The target is a DUF4174 domain-containing protein from Cytophagales, and the sequence shown may be a single domain of it.

Target sequence: MEIPAPPLLDQYQWKNRLLLLYAPDEEDESYRNQSRELQKQERGLQQRDLLTFHIFGDKIVLPDGKILGQTDARDLRQHYVIPPKETAILLIGKDGGEKLRSRDLLTTERLFQTIDAMPMRRQEMREQE

The starting design is a helical minibinder of 63 residues: MLTPRERKRLIQLGYRILRVLKKLEERARRTGINAERILRFVQREREALRRIAEKYGIAEMFS

Predicted complex (target, then binder):
């Protein structure tokens, strides 16, 4: 039995894949490097229905730019067992399951390879043909 | 429990339904016609499919 998605993320289940970027704050060098890597491939993220969340120690920045406070940030970090002040990136499938976790830079090549191997992604690519 | 054939059929049906729901959602957002009602319907149908997929152990096929 998979652990259910937290309520905050439930609305995206079966619609979007989620990329959760954890960092202590916006100035973290590892976070900035990861963000820069993702920006190179914005279209590829969109093609895979991938939404990005930025989870800091004091806030969450949602994909639409809205900001949630410290309580939501703490709860989300606790749900995925992310140590305080750790920079990390998590990939959540459309099924709500954690598919990839990294504390190191995640290249878009590895990210896309992981997503493109998923059964529903393979079906989506066939349907886009 | 489902047979392998029933399992495959259910997964393929789920893919077709999700494709239709996505197109319905996109049209509702683009046109605005009955959008609030249609988007709630789409959400409820996705939730129903999720419950079915969990019941039969096939949720990972919709990752």
């Amino acid at each position: 039995m998979e652990i259910p998605a937290p309520p905050l993320l439930d609305q995206y289940q079966w619609k979007n894949r989620l990329l959760l970027l954890y960092a202590p704050d916006e100035e973290d060098e590892s976070y900035r490097n990861q963000s820069r890597e993702l920006q190179k491939q914005e279209r590829g993220l969109q093609q895979r229905d991938l939404l990005t969340f930025h989870i800091f120690g004091d806030k969450i920045v949602l994909p639409d730019g809205k900001i949630l406070g410290q309580t939501d940030a703490r709860d989300l970090r606790q749900h995925y067992v992310i140590p305080p002040k750790e920079t990390a990136i998590l990939l959540i499938g459309k099924d709500g399951g954690e598919k990839l976790r990294s504390r190191d830079l995640l290249t878009t090549e590895r990210l896309f390879q992981t997503i493109d191997a998923m059964p529903m992604r393979r079906q989506e690519m066939r349907e886009q043909e | 429990m489902l047979t392998p054939r029933e399992r495959k059929r259910l997964i393929q049906l789920g893919y077709r339904i999700l494709r239709v729901l996505k197109k319905l959602e996109e049209r509702a957002r683009r046109t605005g016609i009955n959008a609030e009602r249609i988007l709630r319907f789409v959400q409820r149908e996705r939730e129903a499919l999720r419950r079915i997929a969990e019941k039969y152990g096939i949720a990972e096929m919709f990752s």

The site is built around the target's W14, a loop tryptophan contacted at the start by binder L18, R46, L49, R50, A53 and F62. Nearby, a helical stretch of the target presents P119, M120, Q123 and E127, while K15, R17, D49, K94 and D95 offer charges and hydrogen-bonding groups. All structures and changes in binding described here are computed predictions, not measurements.

## Candidate 1: Q12L and F62V

Q12L with F62V is expected to weaken binding greatly relative to the starting design. Binder Q12, in helix 1, only grazes target Q123, whereas F62, in helix 3, rests against target W14 and M120 and shares a backbone hydrogen bond with D95. The variant cannot be placed reliably on the target. Losing the aromatic ring is a plausible cause, but the two mutations are not separated here.

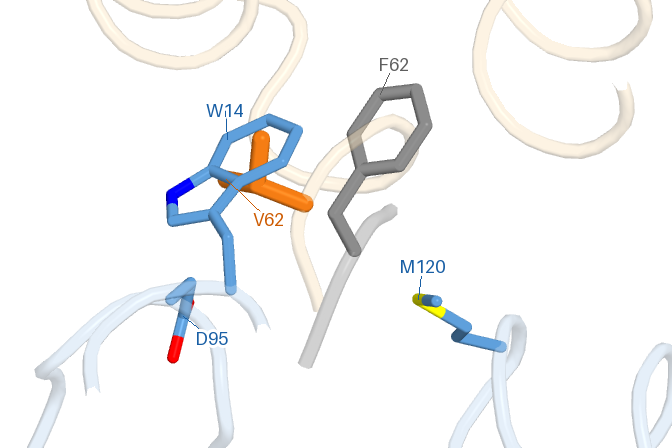
F62V is laid onto the earlier pose beside target W14, D95 and M120, with the old side chain gray, the new one orange and target residues blue. Each close-up shows one of several predicted models, with close polar atoms joined by dashes; the description keeps to bonds found in a majority of the models.

## Candidate 2: Y15L

Under Y15L, predicted affinity for the target drops sharply. Binder Y15 projects from helix 1 onto target M120 and Q123, and with leucine there no dependable binding geometry emerges. Leucine is hydrophobic but shorter and lacks a flat ring, which suggests that hydrophobicity alone is not enough for this patch.

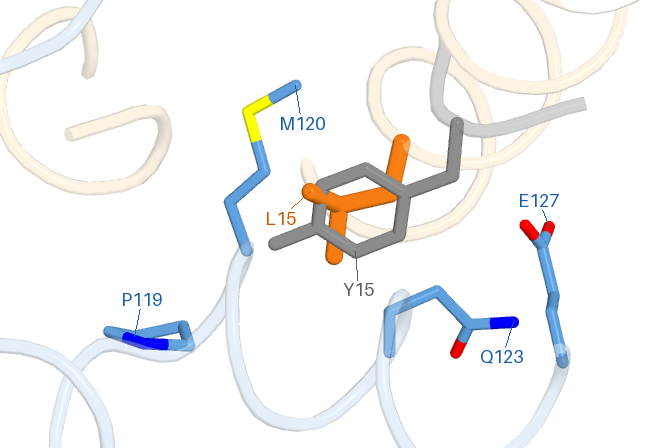
Y15L is shown with target P119, M120, Q123 and E127.

## Candidate 3: L18N and E54R

Against the running best, L18N with E54R is predicted to bind far worse. Binder L18, in helix 1, makes nonpolar contact with target W14 and M120, while binder E54, in helix 2, has no consistent partner on the target. One mutation puts a polar amide into a hydrophobic contact and the other reverses a charge. The variant's placement is uncertain, and either or both could be responsible.

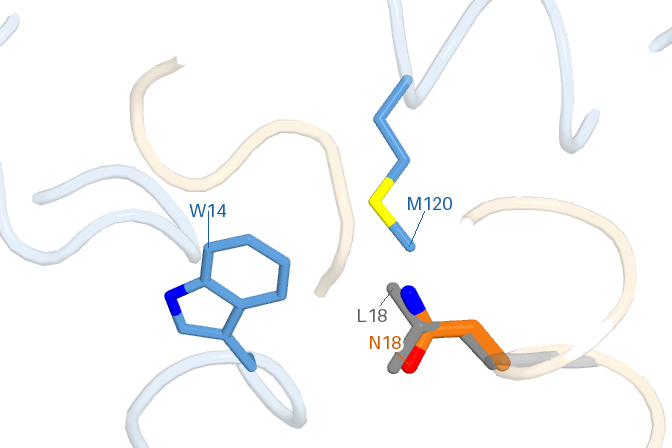
L18N is laid onto the earlier pose beside target W14 and M120.

## Candidate 4: M61L and F62R

M61L with F62R is expected to weaken binding severely. These helix 3 neighbors cover a nonpolar patch, binder M61 lying on target P119 and binder F62 on target W14 and M120. No convincing complex is modelled for the variant. A charged arginine probably suits that patch poorly, although the leucine may also contribute.

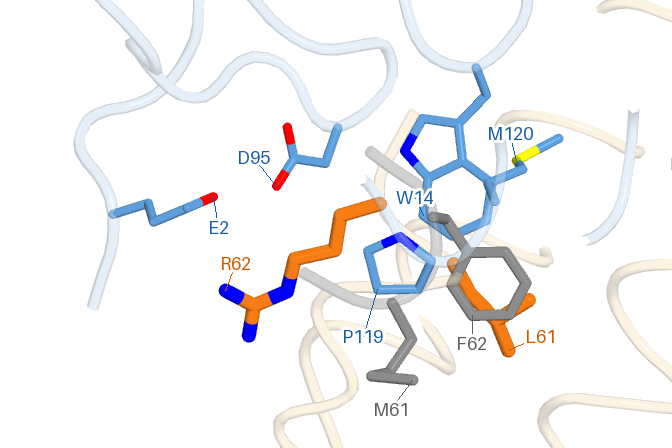
F62R and M61L are laid onto the earlier pose among target E2, W14, D95, P119 and M120.

## Candidate 5: R19Y

Under R19Y, computed affinity falls steeply. Binder R19, in helix 1, lies along target E127 and forms a salt bridge with it. The variant has no well-defined position on the target. Tyrosine keeps the bulk but removes the positive charge, so the lost ion pair is a reasonable explanation.

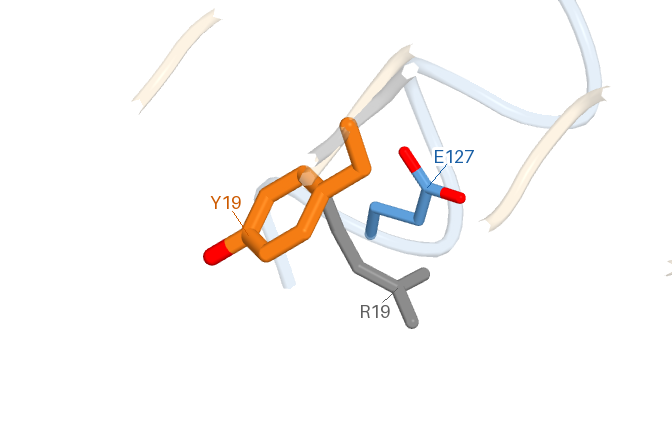
R19Y is laid onto the earlier pose next to target E127.

## Candidate 6: A59T

Compared with the running best, A59T is about equivalent in predicted binding. Binder position 59, in helix 3, only brushes target D95, whether it holds alanine or threonine. The slightly larger side chain seems to fit without adding anything, and the starting design remains the running best.

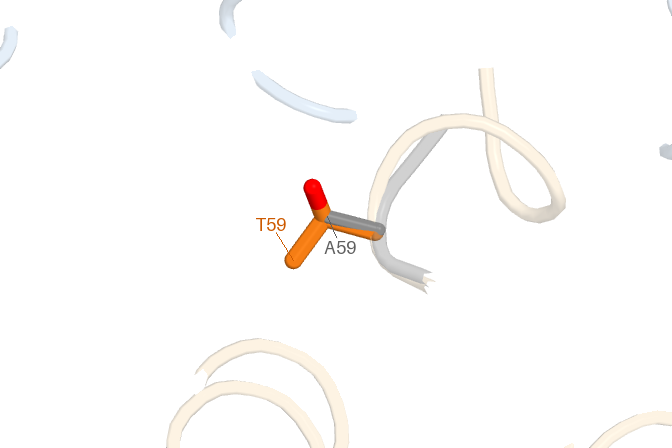
A59T is shown with no target residue close enough to be drawn.

## Candidate 7: L18N and R50Q

L18N with R50Q is expected to improve binding, and both are carried forward. Binder N18 gives up leucine's contact with target M120, but stays against W14 and hydrogen bonds to its backbone. In helix 2, binder R50 simply leans on target W14, whereas its replacement Q50 contacts target Q13, W14 and D95, with hydrogen bonds to W14 and the D95 backbone.

Elsewhere, binder I11 gains contact with target P119 and Q123, and binder Y15 with target E124. Binder R19, A53 and M61 lose their packing against target E127, W14 and P119, respectively.

Neutral amides can both donate and accept hydrogen bonds, which appears to suit the polar groups around the tryptophan. L18N is also part of the unfavorable candidate 3, so the accompanying mutation evidently matters, but neither amide is tested alone.

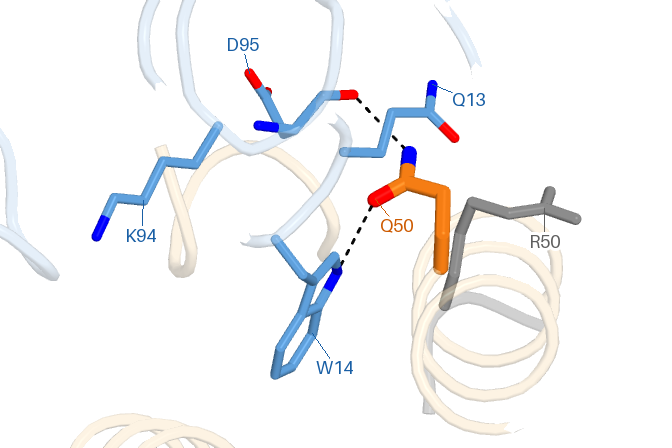
R50Q is shown with target Q13, W14, K94 and D95.

## Candidate 8: Y15H and R16K

Under Y15H and R16K, modelled affinity falls far below that of candidate 7. In the running best, binder Y15 spans target M120, Q123, E124 and E127, and its helix 1 neighbor R16 forms a salt bridge with target E127. The variant cannot be positioned with confidence. Both mutations look conservative, but a smaller, more polar ring and a shorter cation may cover this helix less well.

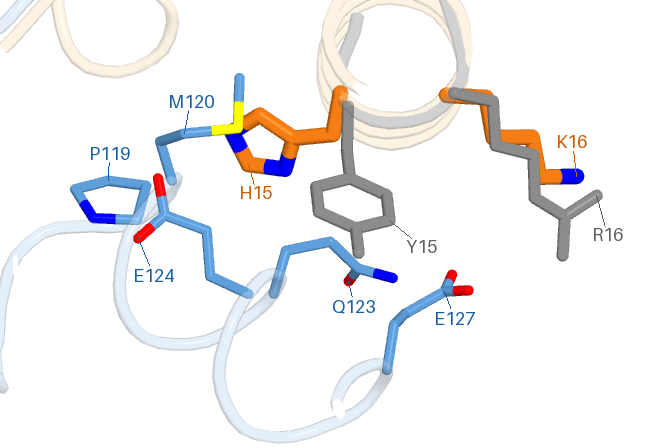
Y15H and R16K are laid onto the earlier pose beside target P119, M120, Q123, E124 and E127.

## Candidate 9: F62Y

Set against the running best, F62Y is predicted to bind much worse. Binder F62 sits on target W14 and M120, and adding just a hydroxyl leaves no trustworthy model of the complex. The likely reading is that the tip of the ring has no room, or no hydrogen-bond partner, for a polar group.

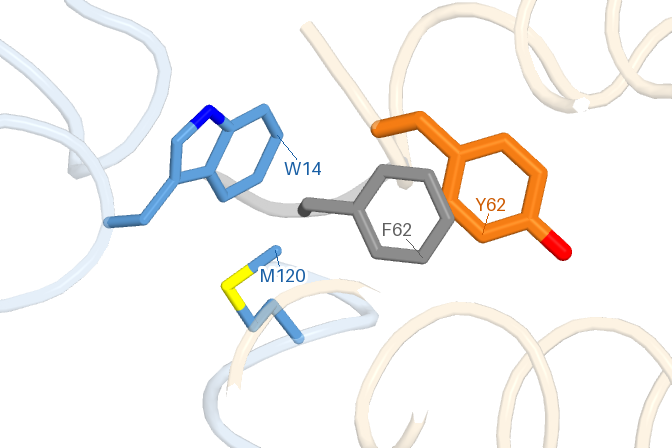
F62Y is shown with target W14 and M120.

## Candidate 10: Y15R and F62R

Y15R with F62R is expected to weaken binding drastically. Both binder rings touch target M120, with position 15 also covering target Q123, E124 and E127, and position 62 meeting target W14. The variant finds no reliable placement. Despite the nearby glutamates, flexible cations appear to be poor substitutes for this aromatic pair.

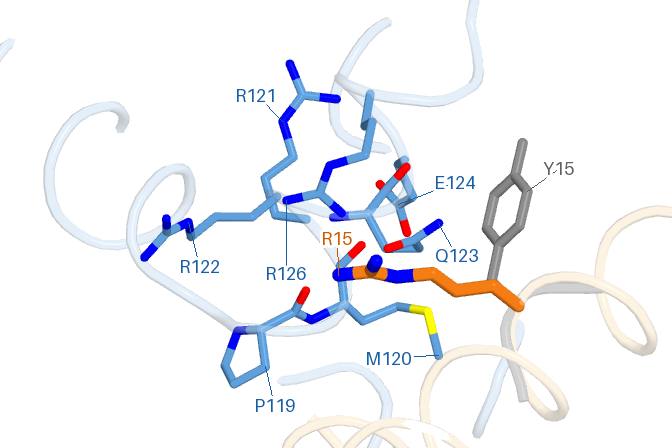
Y15R is laid onto the earlier pose near target P119, M120, R121, R122, Q123, E124 and R126.

## Candidate 11: Y15K and Q43M

Under Y15K and Q43M, predicted affinity goes down by a wide margin. Lysine removes the binder ring that lies across target M120 and its neighbors, and methionine replaces a helix 2 glutamine that contacts target Q11. The new contacts are unresolved. The result fits a need for tyrosine at binder position 15, though a cost from Q43M cannot be excluded.

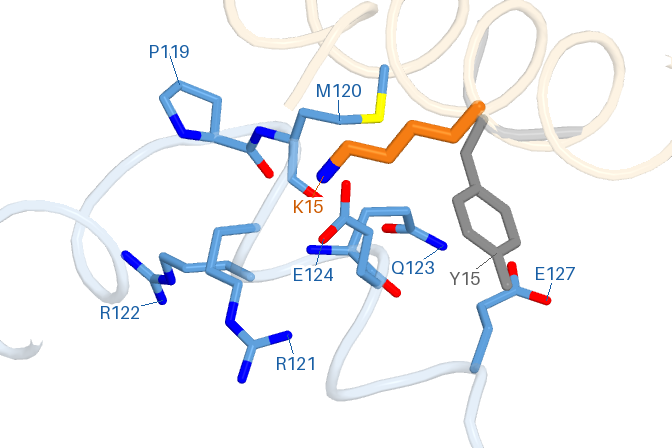
Y15K is laid onto the earlier pose near target P119, M120, R121, R122, Q123, E124 and E127.

## Candidate 12: M61E

Relative to the running best, M61E is predicted to bind better, and it is kept alongside L18N and R50Q. Binder M61 only skims target P119 and M120 in candidate 7, whereas E61 forms a backbone-to-backbone hydrogen bond with target M120. Binder F62 regains its backbone bond to target D95, and binder R19 its packing against target E127. The contacts that binder I11 and Y15 gained in candidate 7 are lost.

The new bond does not involve the carboxylate, so glutamate may help indirectly, by changing how helix 3 settles on the target.

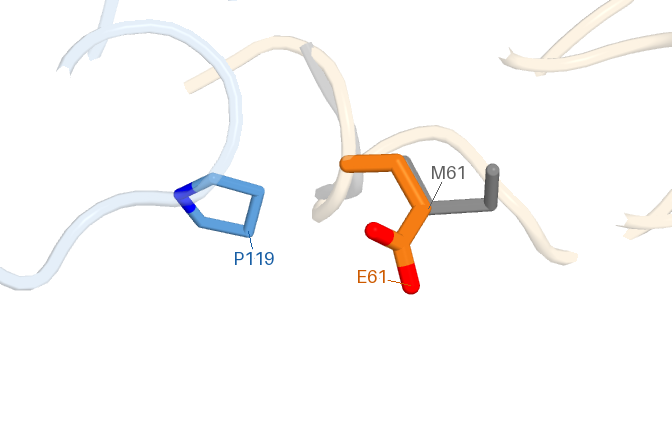
M61E is shown with target P119.

## Candidate 13: L49M and A59H

L49M with A59H is expected to make binding much weaker than in candidate 12. Binder L49, in helix 2, supports target W14, while binder A59 is at the very edge of contact with target D95. The variant's binding geometry is uncertain. Methionine may fit the tryptophan less snugly, or histidine may be too bulky at position 59, and this pair cannot distinguish the two.

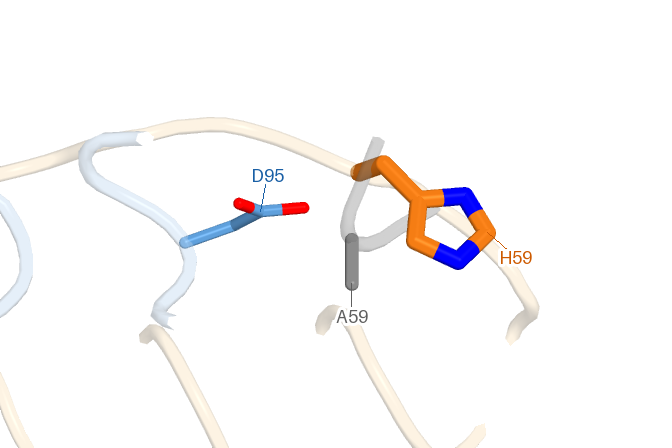
A59H is laid onto the earlier pose next to target D95.

## Candidate 14: A59Q and F62M

Under A59Q and F62M, computed affinity declines sharply. Binder A59 hardly reaches target D95, but binder F62 engages target W14, M120 and the D95 backbone. No dependable complex results. Methionine is nonpolar yet may not reproduce a rigid ring's broad face, and the larger glutamine could carry a cost of its own.

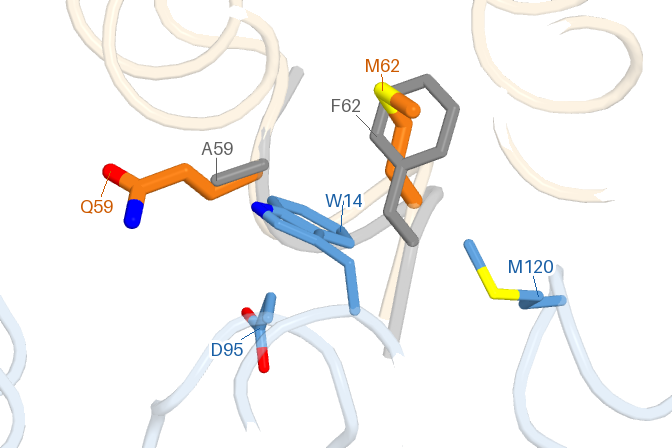
F62M and A59Q are shown with target W14, D95 and M120.

## Candidate 15: F62V

Against the running best, F62V alone is predicted to be far worse at binding. The ring that meets target W14 and M120 is gone, and the variant has no clear placement. This isolates one mutation from candidate 1, albeit on a different background. Valine is probably too short to bridge those target residues, and its branching is also less favorable in a helix.

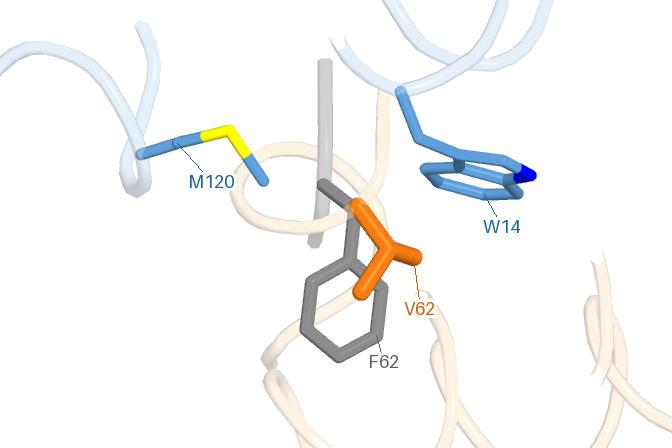
F62V is shown with target W14 and M120.

## Candidate 16: R46H and A59T

R46H with A59T is expected to improve binding, and both join the running best. In helix 2, binder H46 lies against target W14 and K15 just as arginine does, and binder T59 stays as marginal to target D95 as alanine. Elsewhere, binder K22 recovers the salt bridge to target D49 seen in the starting design.

The contacts at the mutated positions do not explain the gain. A mostly neutral histidine may sit more comfortably than arginine beside target K15. That would agree with A59T making little difference in candidate 6, but R46H is not tested alone, so the credit stays with the pair.

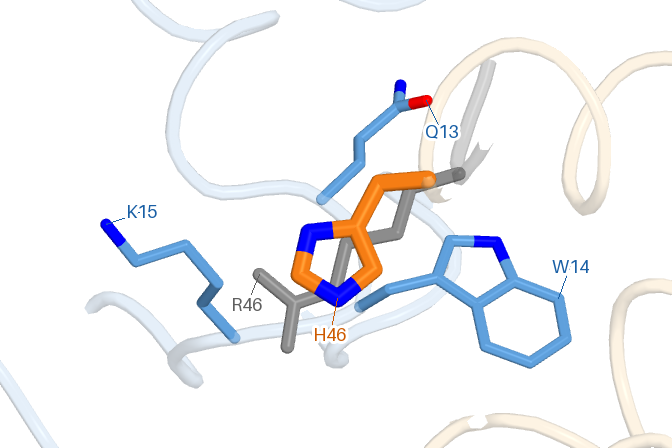
R46H is shown with target Q13, W14 and K15.

## Candidate 17: E61V

Under E61V, modelled affinity drops far below that of candidate 16. In that design, binder E61 makes only glancing contact with target P119 and M120, yet the valine variant cannot be placed with any certainty. Such light contact does not account for the loss. A beta-branched residue may disturb helix 3 just before binder F62.

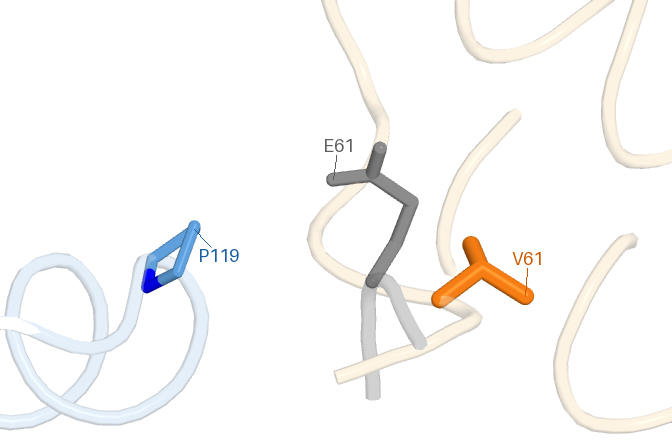
E61V is shown with target P119.

## Candidate 18: Y15S

Compared with the running best, Y15S is predicted to bind far worse. Binder Y15 covers target M120 and Q123, and no credible complex is found with serine in its place. Serine retains a hydroxyl but lacks the ring and its reach, presumably leaving that surface uncovered.

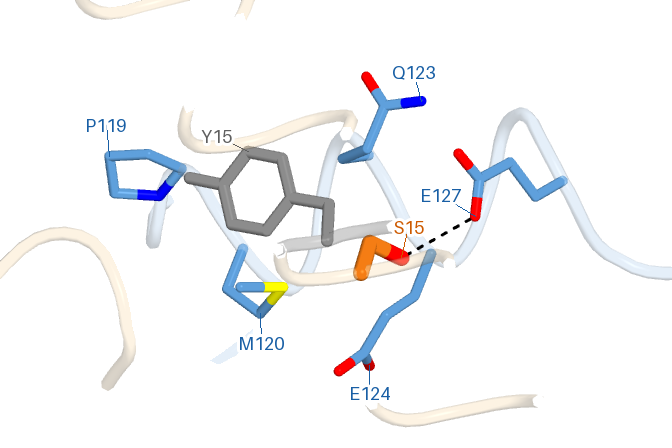
Y15S is shown with target P119, M120, Q123, E124 and E127.

## The resulting design

The best design overall is candidate 16, which carries L18N, R46H, R50Q, A59T and M61E. It is predicted to bind far better than the starting design, and its interface is modelled with confidence.

Final sequence: MLTPRERKRLIQLGYRINRVLKKLEERARRTGINAERILRFVQREHEALQRIAEKYGITEEFS

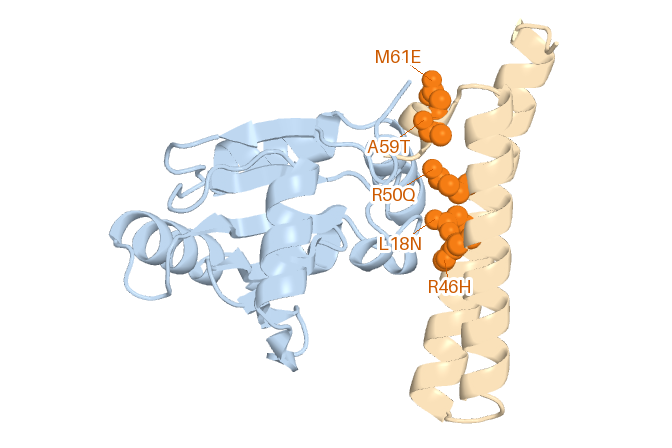
The whole final complex is shown with the target pale blue, the binder pale orange and side chains that differ from the start as orange spheres.

## What this target wants from a binder

The predictions favor two particular aromatics on the binder: Y15 against target M120 and Q123, and F62 against target W14 and M120. Around target W14, they favor a mix of packing from binder H46 and L49 and hydrogen bonds from the amides of binder N18 and Q50. The binder's C-terminus also contributes, with the backbone of F62 and S63 bonding to target R17, K94 and D95.

Along helix 1, the favored design pairs binder R19, K22 and E25 with the opposite charges of target E127, D49 and K15, though only R19 is probed by mutation. At binder position 61, glutamate is preferred to methionine or valine, and position 59 accepts alanine or threonine. Like charges remain close between binder R29 and target K15, and between binder E60 and target E2, and changes there are untested.

The predictions argue against replacing binder Y15 or F62, since every substitution tried, alone or paired, fares far worse, even one as small as F62Y. They also disfavor trading the charge of binder R19 for tyrosine and placing valine at position 61. Larger residues at position 59 deserve caution, although they appear only alongside other mutations.